# Reading an antibody interface on a small metal-binding-type domain

Target, a heavy-metal-associated domain protein: MTEKTTLVINDMTCNHCVGTVRKAIEDALPGAQVDVDLATHRVSFTGDRSKAEDAIREAGYTPEAA

Starting antibody Fv, heavy chain (HC) and light chain (LC), each numbered sequentially: VH: QVQLQESGPGLVKPSETLSLTCTVSGGSNLWSRQVLGWIRQPPGKGLEWIGSIDYNRITNYNPSLKSRVTISVDTSKNQFSLKMNSMTAADTAVYYCARAHPKRDPLLGRIIFSEIIYWGQGTLVTVSS VL: QSALTQPPSVSGAPGQRVAISCTGSSAIFGAGRSIHWYQQLPRTAPKLLIYGSTSRRSGVPDRFSGSQSGTSASLVITGLQPEDEADYFCQSFDSSLNALVFGTGTKVTVL

Modelled complex:
Amino acid sequence: MTEKTTLVINDMTCNHCVGTVRKAIEDALPGAQVDVDLATHRVSFTGDRSKAEDAIREAGYTPEAA
Amino acid sequence: QVQLQESGPGLVKPSETLSLTCTVSGGSNLWSRQVLGWIRQPPGKGLEWIGSIDYNRITNYNPSLKSRVTISVDTSKNQFSLKMNSMTAADTAVYYCARAHPKRDPLLGRIIFSEIIYWGQGTLVTVSS
Amino acid sequence: QSALTQPPSVSGAPGQRVAISCTGSSAIFGAGRSIHWYQQLPRTAPKLLIYGSTSRRSGVPDRFSGSQSGTSASLVITGLQPEDEADYFCQSFDSSLNALVFGTGTKVTVL
Repeated sequence: MTEKTTLVINDMTCNHCVGTVRKAIEDALPGAQVDVDLATHRVSFTGDRSKAEDAIREAGYTPEAA
Repeated sequence: QVQLQESGPGLVKPSETLSLTCTVSGGSNLWSRQVLGWIRQPPGKGLEWIGSIDYNRITNYNPSLKSRVTISVDTSKNQFSLKMNSMTAADTAVYYCARAHPKRDPLLGRIIFSEIIYWGQGTLVTVSS
Repeated sequence: QSALTQPPSVSGAPGQRVAISCTGSSAIFGAGRSIHWYQQLPRTAPKLLIYGSTSRRSGVPDRFSGSQSGTSASLVITGLQPEDEADYFCQSFDSSLNALVFGTGTKVTVL
């Protein structure tokens, strides 16, 4: 089982933000399992953390370690 | 992947206005939550920030250039632009358009320019009669 | 503008370690601003290597590392390769000028 990474994105505050962040990670990590929880401002995913962080930042959001 | 491309004249006469356009392509969310800007590099010298415009259309300009610079955005054309008045030979440089990560600073209460993720290829502008 | 100062050049043989310092005013380091690093190969646009003082952009070799302490930041290249020969610039935001500022630049020469 591939281990999931969880990041906190405090500036992800709306449903549109969730869609943007999910798409950024999915585009950067094809085939990744991506879960987004708006209520806790958290995203969890399988795959390369560095690529996901870059993609989230390119979308204009600031990821932090959970 | 996001691409930035400068276009405009390569030669400008002294005292005239430089007008450059940057076309943004190759991605999604090109205009939301981004800071766009212009940077120049005189031949053989270092980098100088000219100014930026954020996704709320708030501009910020290098104080040494502020009186003669205007940056604007036209999202319907996927472009943002630089106008710089009163060009002199000292303004000869490679001009880059740029896209940077926004940083909210809660103490300053505004969006500041952080790391530059994408650079255009650069365009040489020579100021000569 | 010279709000961030770097050595004009550093050199090393292949496989060696070089370090590039970036020093500046309290408007940057006293304000806790991050330092970003760019590599500029000859006749090309700069590209981002390190952001947030220590984070490598995806695809940047792990022989590049950044750090920040006190009044300065540093870019270190270990295992120096011929392709690392380039100009390197640090960058931050100077809150007293309300301006983005670049370091003076460092040419890395591989011997």

Structures and outcomes alike are computed, not measured: every verdict on binding rests on scoring the interface in a predicted structure.

## The helix from S50 to E58

I am working through a panel of designs: does combining HC S28N with LC Y51M and LC S58G make the binder stick better to the target?

No, binding is predicted to get worse, so the baseline stays as it is. In the baseline, LC Y51 packs on target R57, while LC S58, in CDR-L2, packs on S50, K51 and D54 and hydrogen-bonds to D54 through its own backbone. HC S28 has no steady contact. The variant's changed residues cannot be placed reliably, so its new contacts are unknown. Losing the tyrosine's aromatic ring over R57 may contribute, but the three changes are not separated.

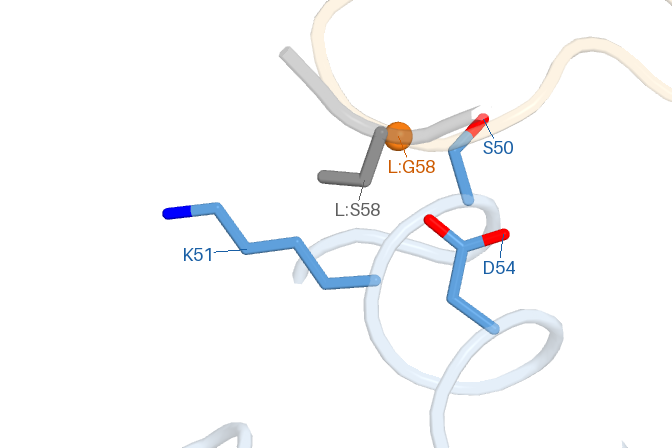
LC S58G near target S50, K51 and D54, with the old side chain gray, the new one orange and the target's residues blue. In every panel, a dashed line is a polar contact in that particular model; the text follows the consensus of the predictions, so the two can differ.

Would you be so kind as to tell me whether the variant with HC L108T, I111Y and I117R, all in CDR-H3, binds more tightly or more loosely than the baseline?

More tightly, by prediction, and all three changes are carried forward. HC I117 only packs on target E58; R117 forms salt bridges with both D54 and E58. Positions 108 and 111 touch nothing steadily before or after. A positive charge facing two acids is a likely reason for the gain, though the changes are not tested apart.

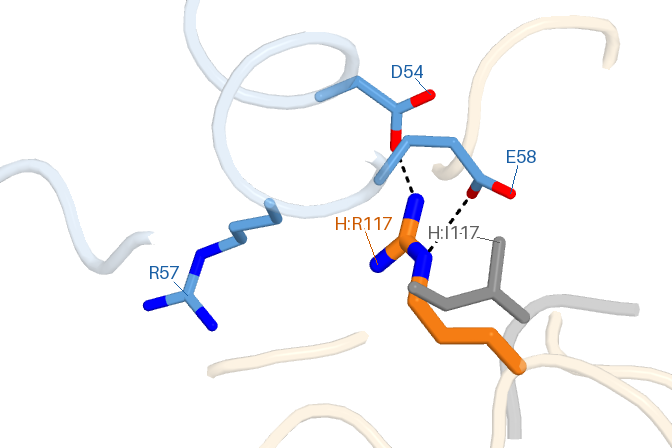
HC I117R beside target D54, R57 and E58.

## CDR-H3 across R57, E58 and G60

Will the target be bound less tightly after HC H101S, K103H and E115Y?

Yes, much less tightly, the model predicts, and the baseline stands. There, HC H101 packs on target R57, G60 and Y61, and hydrogen-bonds to T62 and to the backbone of R57. HC E115 holds R57 in a salt bridge. The variant's own contacts cannot be read with confidence. Still, serine is much smaller than histidine and tyrosine carries no charge to pair with R57, so either change could plausibly hurt.

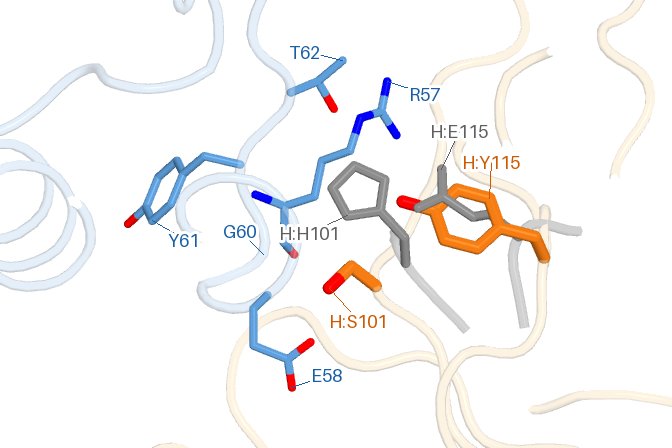
HC H101S and E115Y, laid onto the baseline's pose, near target R57, E58, G60, Y61 and T62.

Will HC Y118F together with LC Y51F let the binder engage the target more strongly?

No, less strongly, according to the prediction; neither change is kept. HC Y118 both packs on target E58 and hydrogen-bonds to it. F118 packs on E58 and G60 but has no hydroxyl, so that hydrogen bond goes. LC F51 packs on D54 instead of R57. The pose also shifts, and HC R33 gives up its salt bridge with D11. The loss of polar contacts fits the result, without showing which change matters more.

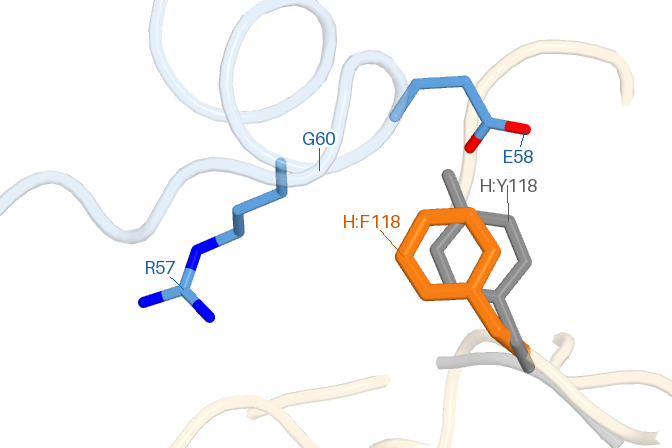
HC Y118F near target R57, E58 and G60, with the old binder laid onto the new pose.

Tell me whether the HC F113P variant gains or loses affinity for the target.

It gains affinity, and by a large predicted margin, so P113 joins the baseline. This is a single change, yet neither F113 nor P113 steadily touches the target. What differs is nearby: HC S114 now hydrogen-bonds to target R57, and HC R117 to the backbone of D54. Proline's stiffer backbone may favor a helpful loop shape, but the contacts alone do not prove it.

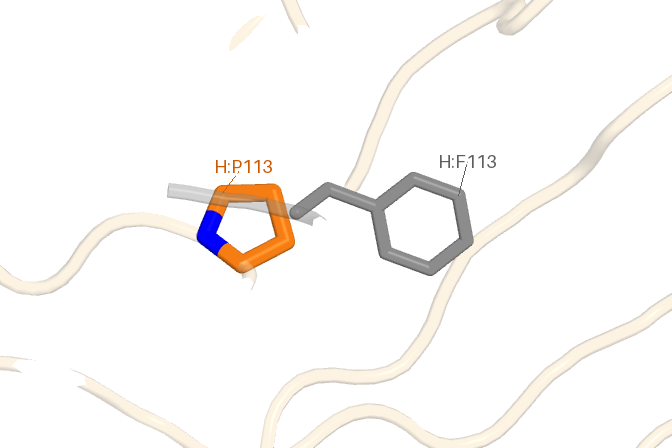
HC F113P, with no target residue close enough to be drawn.

For the HC H101E variant, what is the direction of any change in binding?

Sharply downward, by prediction, and H101 stays. E101 does make a salt bridge with target R57 and packs on it. In exchange, the histidine's packing on G60 and Y61 and its hydrogen bonds to T62 and the backbone of R57 disappear, in a different overall pose. One new charge pair probably does not replace that broader set of contacts.

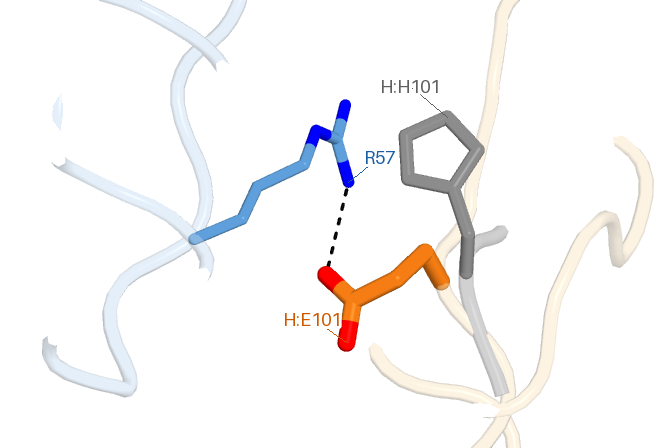
HC H101E near target R57, with the old binder laid onto the new pose.

## Around E58 and D54

Here is another from the panel: does the variant with HC W31F, R104F and Y118R stick better?

No, binding is expected to stay roughly where it was, and the baseline is unchanged. Positions 31 and 104 have no steady contact in either version. At 118, tyrosine's packing and hydrogen bond give way to a salt bridge between arginine and target E58. HC Q34 gains a hydrogen bond to the backbone of E58, while HC S114 loses its bond to R57. Arginine's charge suits the acidic E58, which may be why the exchange comes out even.

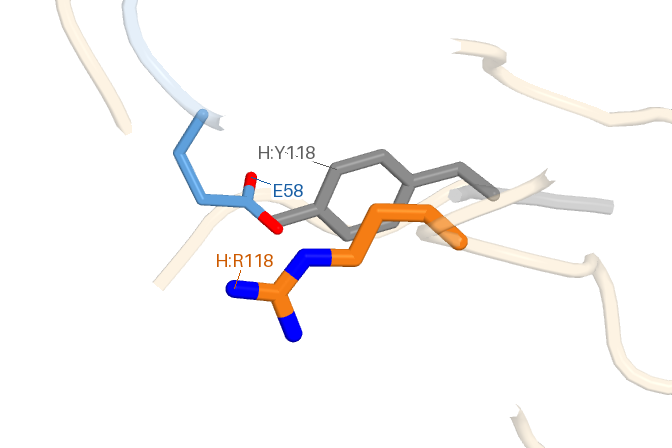
HC Y118R beside target E58.

Does HC Y118R paired with LC S58T bind more tightly or more loosely than the baseline?

Neither; it is predicted to bind about as well, and the baseline is kept. HC R118 again trades tyrosine's contacts for a salt bridge with target E58. LC T58 keeps the backbone hydrogen bond to D54 and adds one from its side chain. The contacts do not explain why this extra bond brings no visible benefit here.

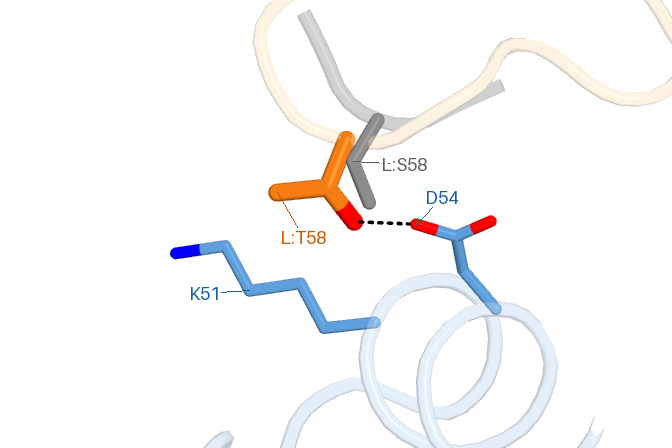
LC S58T near target K51 and D54.

Will the target be bound less tightly after HC Y55F and LC S58T, with HC Y118 left in place?

No, more tightly, by prediction, and both changes enter the baseline. LC T58 again reaches D54 through backbone and side chain. HC position 55, in CDR-H2, has no steady contact before or after. Elsewhere, HC K103 now packs on target T62 and HC R117 on E58. Threonine's added polar contact may help, but the share owed to Y55F is unknown.

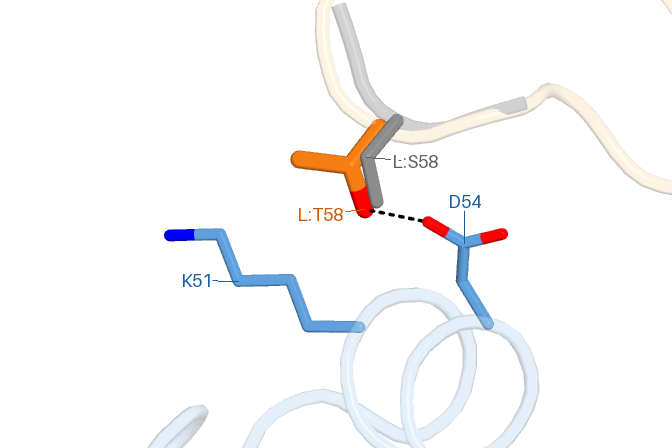
LC S58T near target K51 and D54, in the variant that also carries HC Y55F.

## From G60 and T62 back to the helix

Will HC P102T let the binder engage the target more strongly?

No, far less strongly, the prediction says, and P102 remains. The proline packs on target G60; T102 makes only slight contact with T62. The pose shifts too, and HC R33 loses its salt bridge with D11 along with its contacts to G60. New hydrogen bonds from HC Q34 and Y118 to the target's backbone do not appear to make up for this.

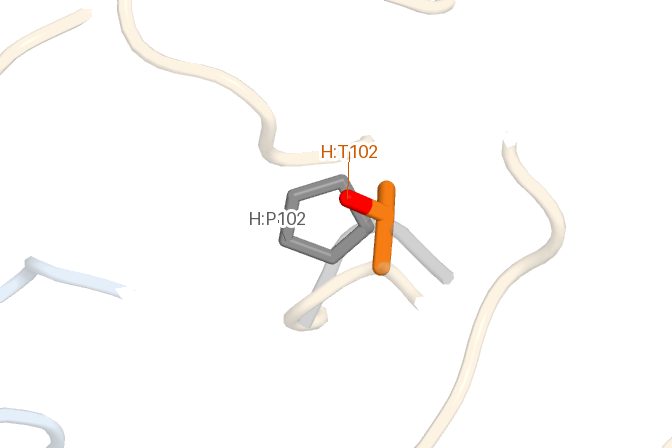
HC P102T, with the old binder laid onto the new pose and no target residue close enough to be drawn.

Does the variant with HC R117S, HC Y118L and LC T58R gain or lose affinity?

It loses a great deal of predicted affinity, and none of the changes is kept. In the baseline, HC R117 bridges target D54 and E58, HC Y118 bonds to and packs on E58, and LC T58 bonds to D54. The replacements have no reliable placement. Serine cannot carry R117's charge and leucine cannot hydrogen-bond through its side chain, so lost polar contacts are a reasonable suspicion, with blame unassigned.

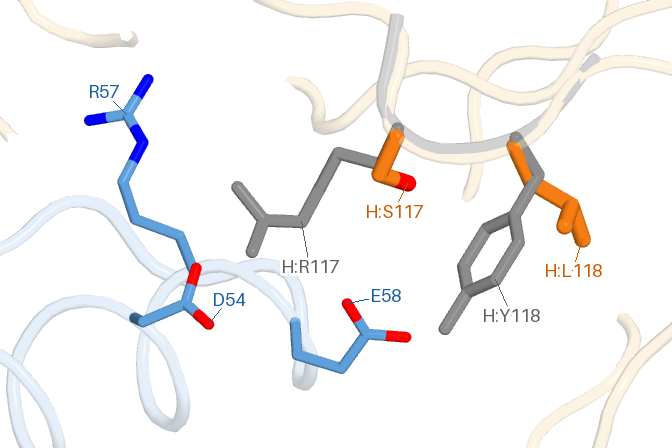
HC R117S and Y118L, laid onto the baseline's pose, near target D54, R57 and E58.

Which way does binding move for the HC H101Y variant?

Steeply downward, by prediction; the histidine stays. Y101 still packs on target R57 and T62, but the packing on G60 and Y61 is gone, as are both hydrogen bonds. HC P102, K103 and S114 also lose contacts with G60, T62 and R57. Tyrosine is larger than histidine, and the extra bulk may disturb this closely packed spot.

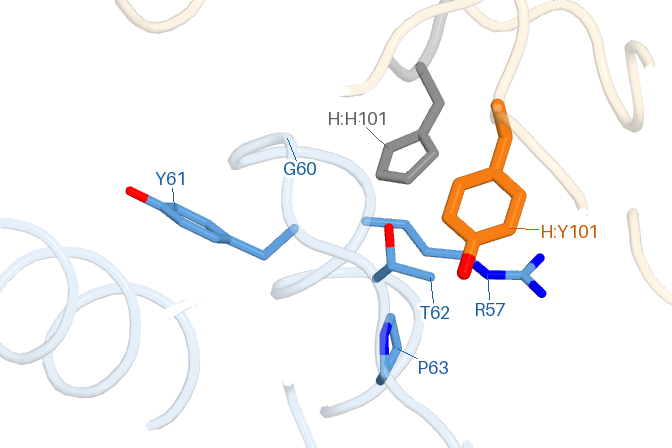
HC H101Y near target R57, G60, Y61, T62 and P63.

## D11, D54 and E58

Does HC R33L, in CDR-H1, make the binder stick better?

No, it is predicted to bind worse, so R33 is retained. The arginine forms a salt bridge with target D11, hydrogen-bonds to the backbone of G60 and packs on G60 and Y61. L33 keeps only the packing on Y61. An uncharged side chain cannot pair with D11, which probably accounts for much of the loss.

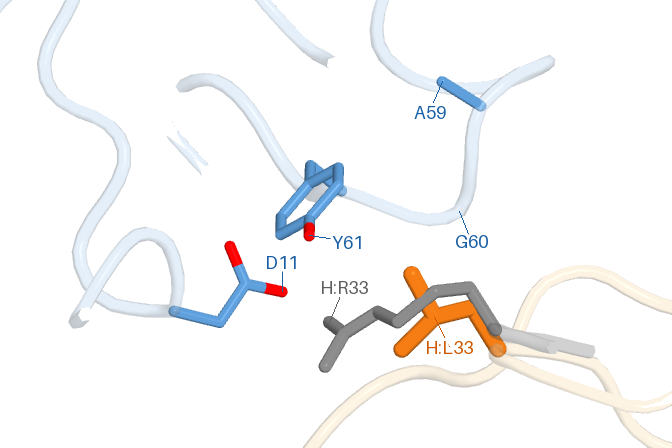
HC R33L near target D11, A59, G60 and Y61.

Is the variant with HC R117D and LC T54S a tighter or a looser binder than the baseline?

Much looser, by prediction, and the baseline holds. D117 loses the salt bridges with target D54 and E58 and places a negative charge near E58. HC R99 picks up a salt bridge with E58, but contacts from HC K103, HC S114 and LC Y51 vanish. LC position 54 touches nothing steadily either way, so charge repulsion at 117 is the likelier cause.

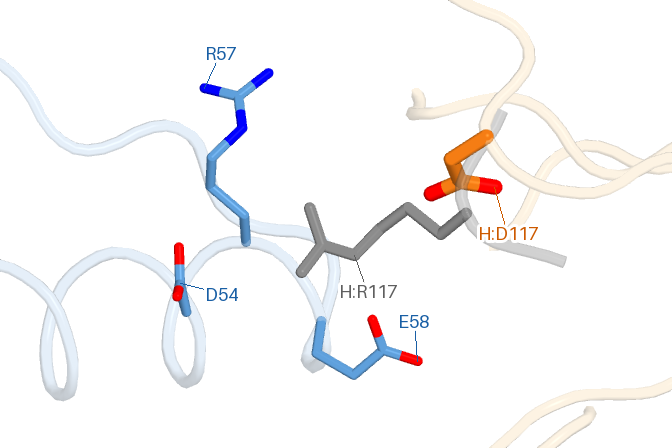
HC R117D near target D54, R57 and E58.

Will the target be bound less tightly after HC R117K, LC Y51D and LC R57Y?

Yes, much less tightly, in the model's estimate, and the changes are dropped. HC K117 keeps a salt bridge with target E58 but loses its contacts with D54. LC D51 and LC Y57 have no steady contact, whereas LC Y51 packed on D54 and R57, and LC R57 bridged E58. The pose shifts as well. Fewer charge pairs with the acids may explain the drop, but the three changes remain entangled.

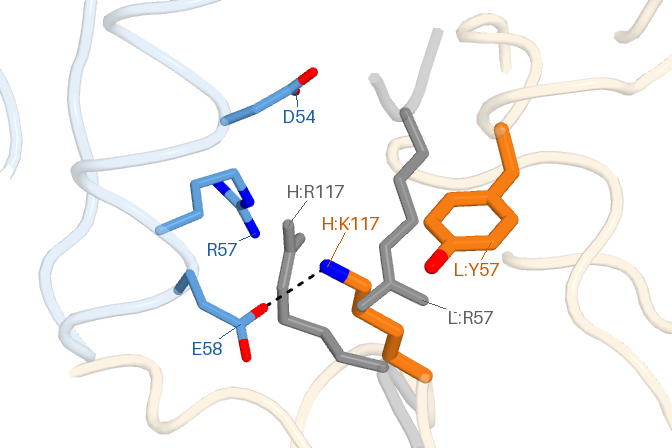
HC R117K and LC R57Y near target D54, R57 and E58.

The best design overall is therefore the baseline carrying HC Y55F, L108T, I111Y, F113P and I117R with LC S58T, predicted to bind far more strongly than the start: VH: QVQLQESGPGLVKPSETLSLTCTVSGGSNLWSRQVLGWIRQPPGKGLEWIGSIDFNRITNYNPSLKSRVTISVDTSKNQFSLKMNSMTAADTAVYYCARAHPKRDPLTGRYIPSEIRYWGQGTLVTVSS VL: QSALTQPPSVSGAPGQRVAISCTGSSAIFGAGRSIHWYQQLPRTAPKLLIYGSTSRRTGVPDRFSGSQSGTSASLVITGLQPEDEADYFCQSFDSSLNALVFGTGTKVTVL

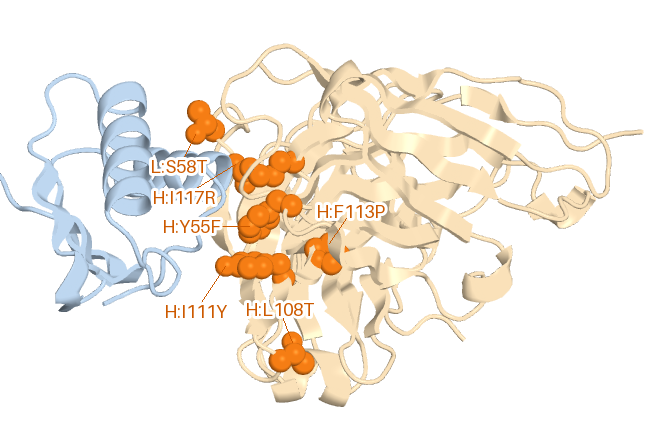
The whole final complex, target pale blue and binder pale orange, with the side chains that differ from the start as orange spheres.

## What this target wants from a binder

The predictions favor positive side chains facing the target's acids. HC R33 serves D11, and its loss alone is costly. HC R117 serves D54 and E58; serine, aspartate and lysine there all appear in much weaker variants, though always alongside other changes. LC R57 also pairs with E58, but is tested only in company.

Around R57 to T62, keep HC H101: serine, glutamate and tyrosine all fare far worse, the last two as single changes. Keep HC P102 against G60, and prefer P113, which helps without touching the target. A negative HC E115 suits target R57, though its own weight is unproven.

At HC 118, tyrosine or arginine seems acceptable; phenylalanine and leucine appear only in weaker combinations. For the light chain, Y51 looks worth keeping, and a small polar residue such as threonine suits position 58. Avoid negative charge facing D54 and E58, and avoid giving up polar contacts for greasy or merely bulky side chains.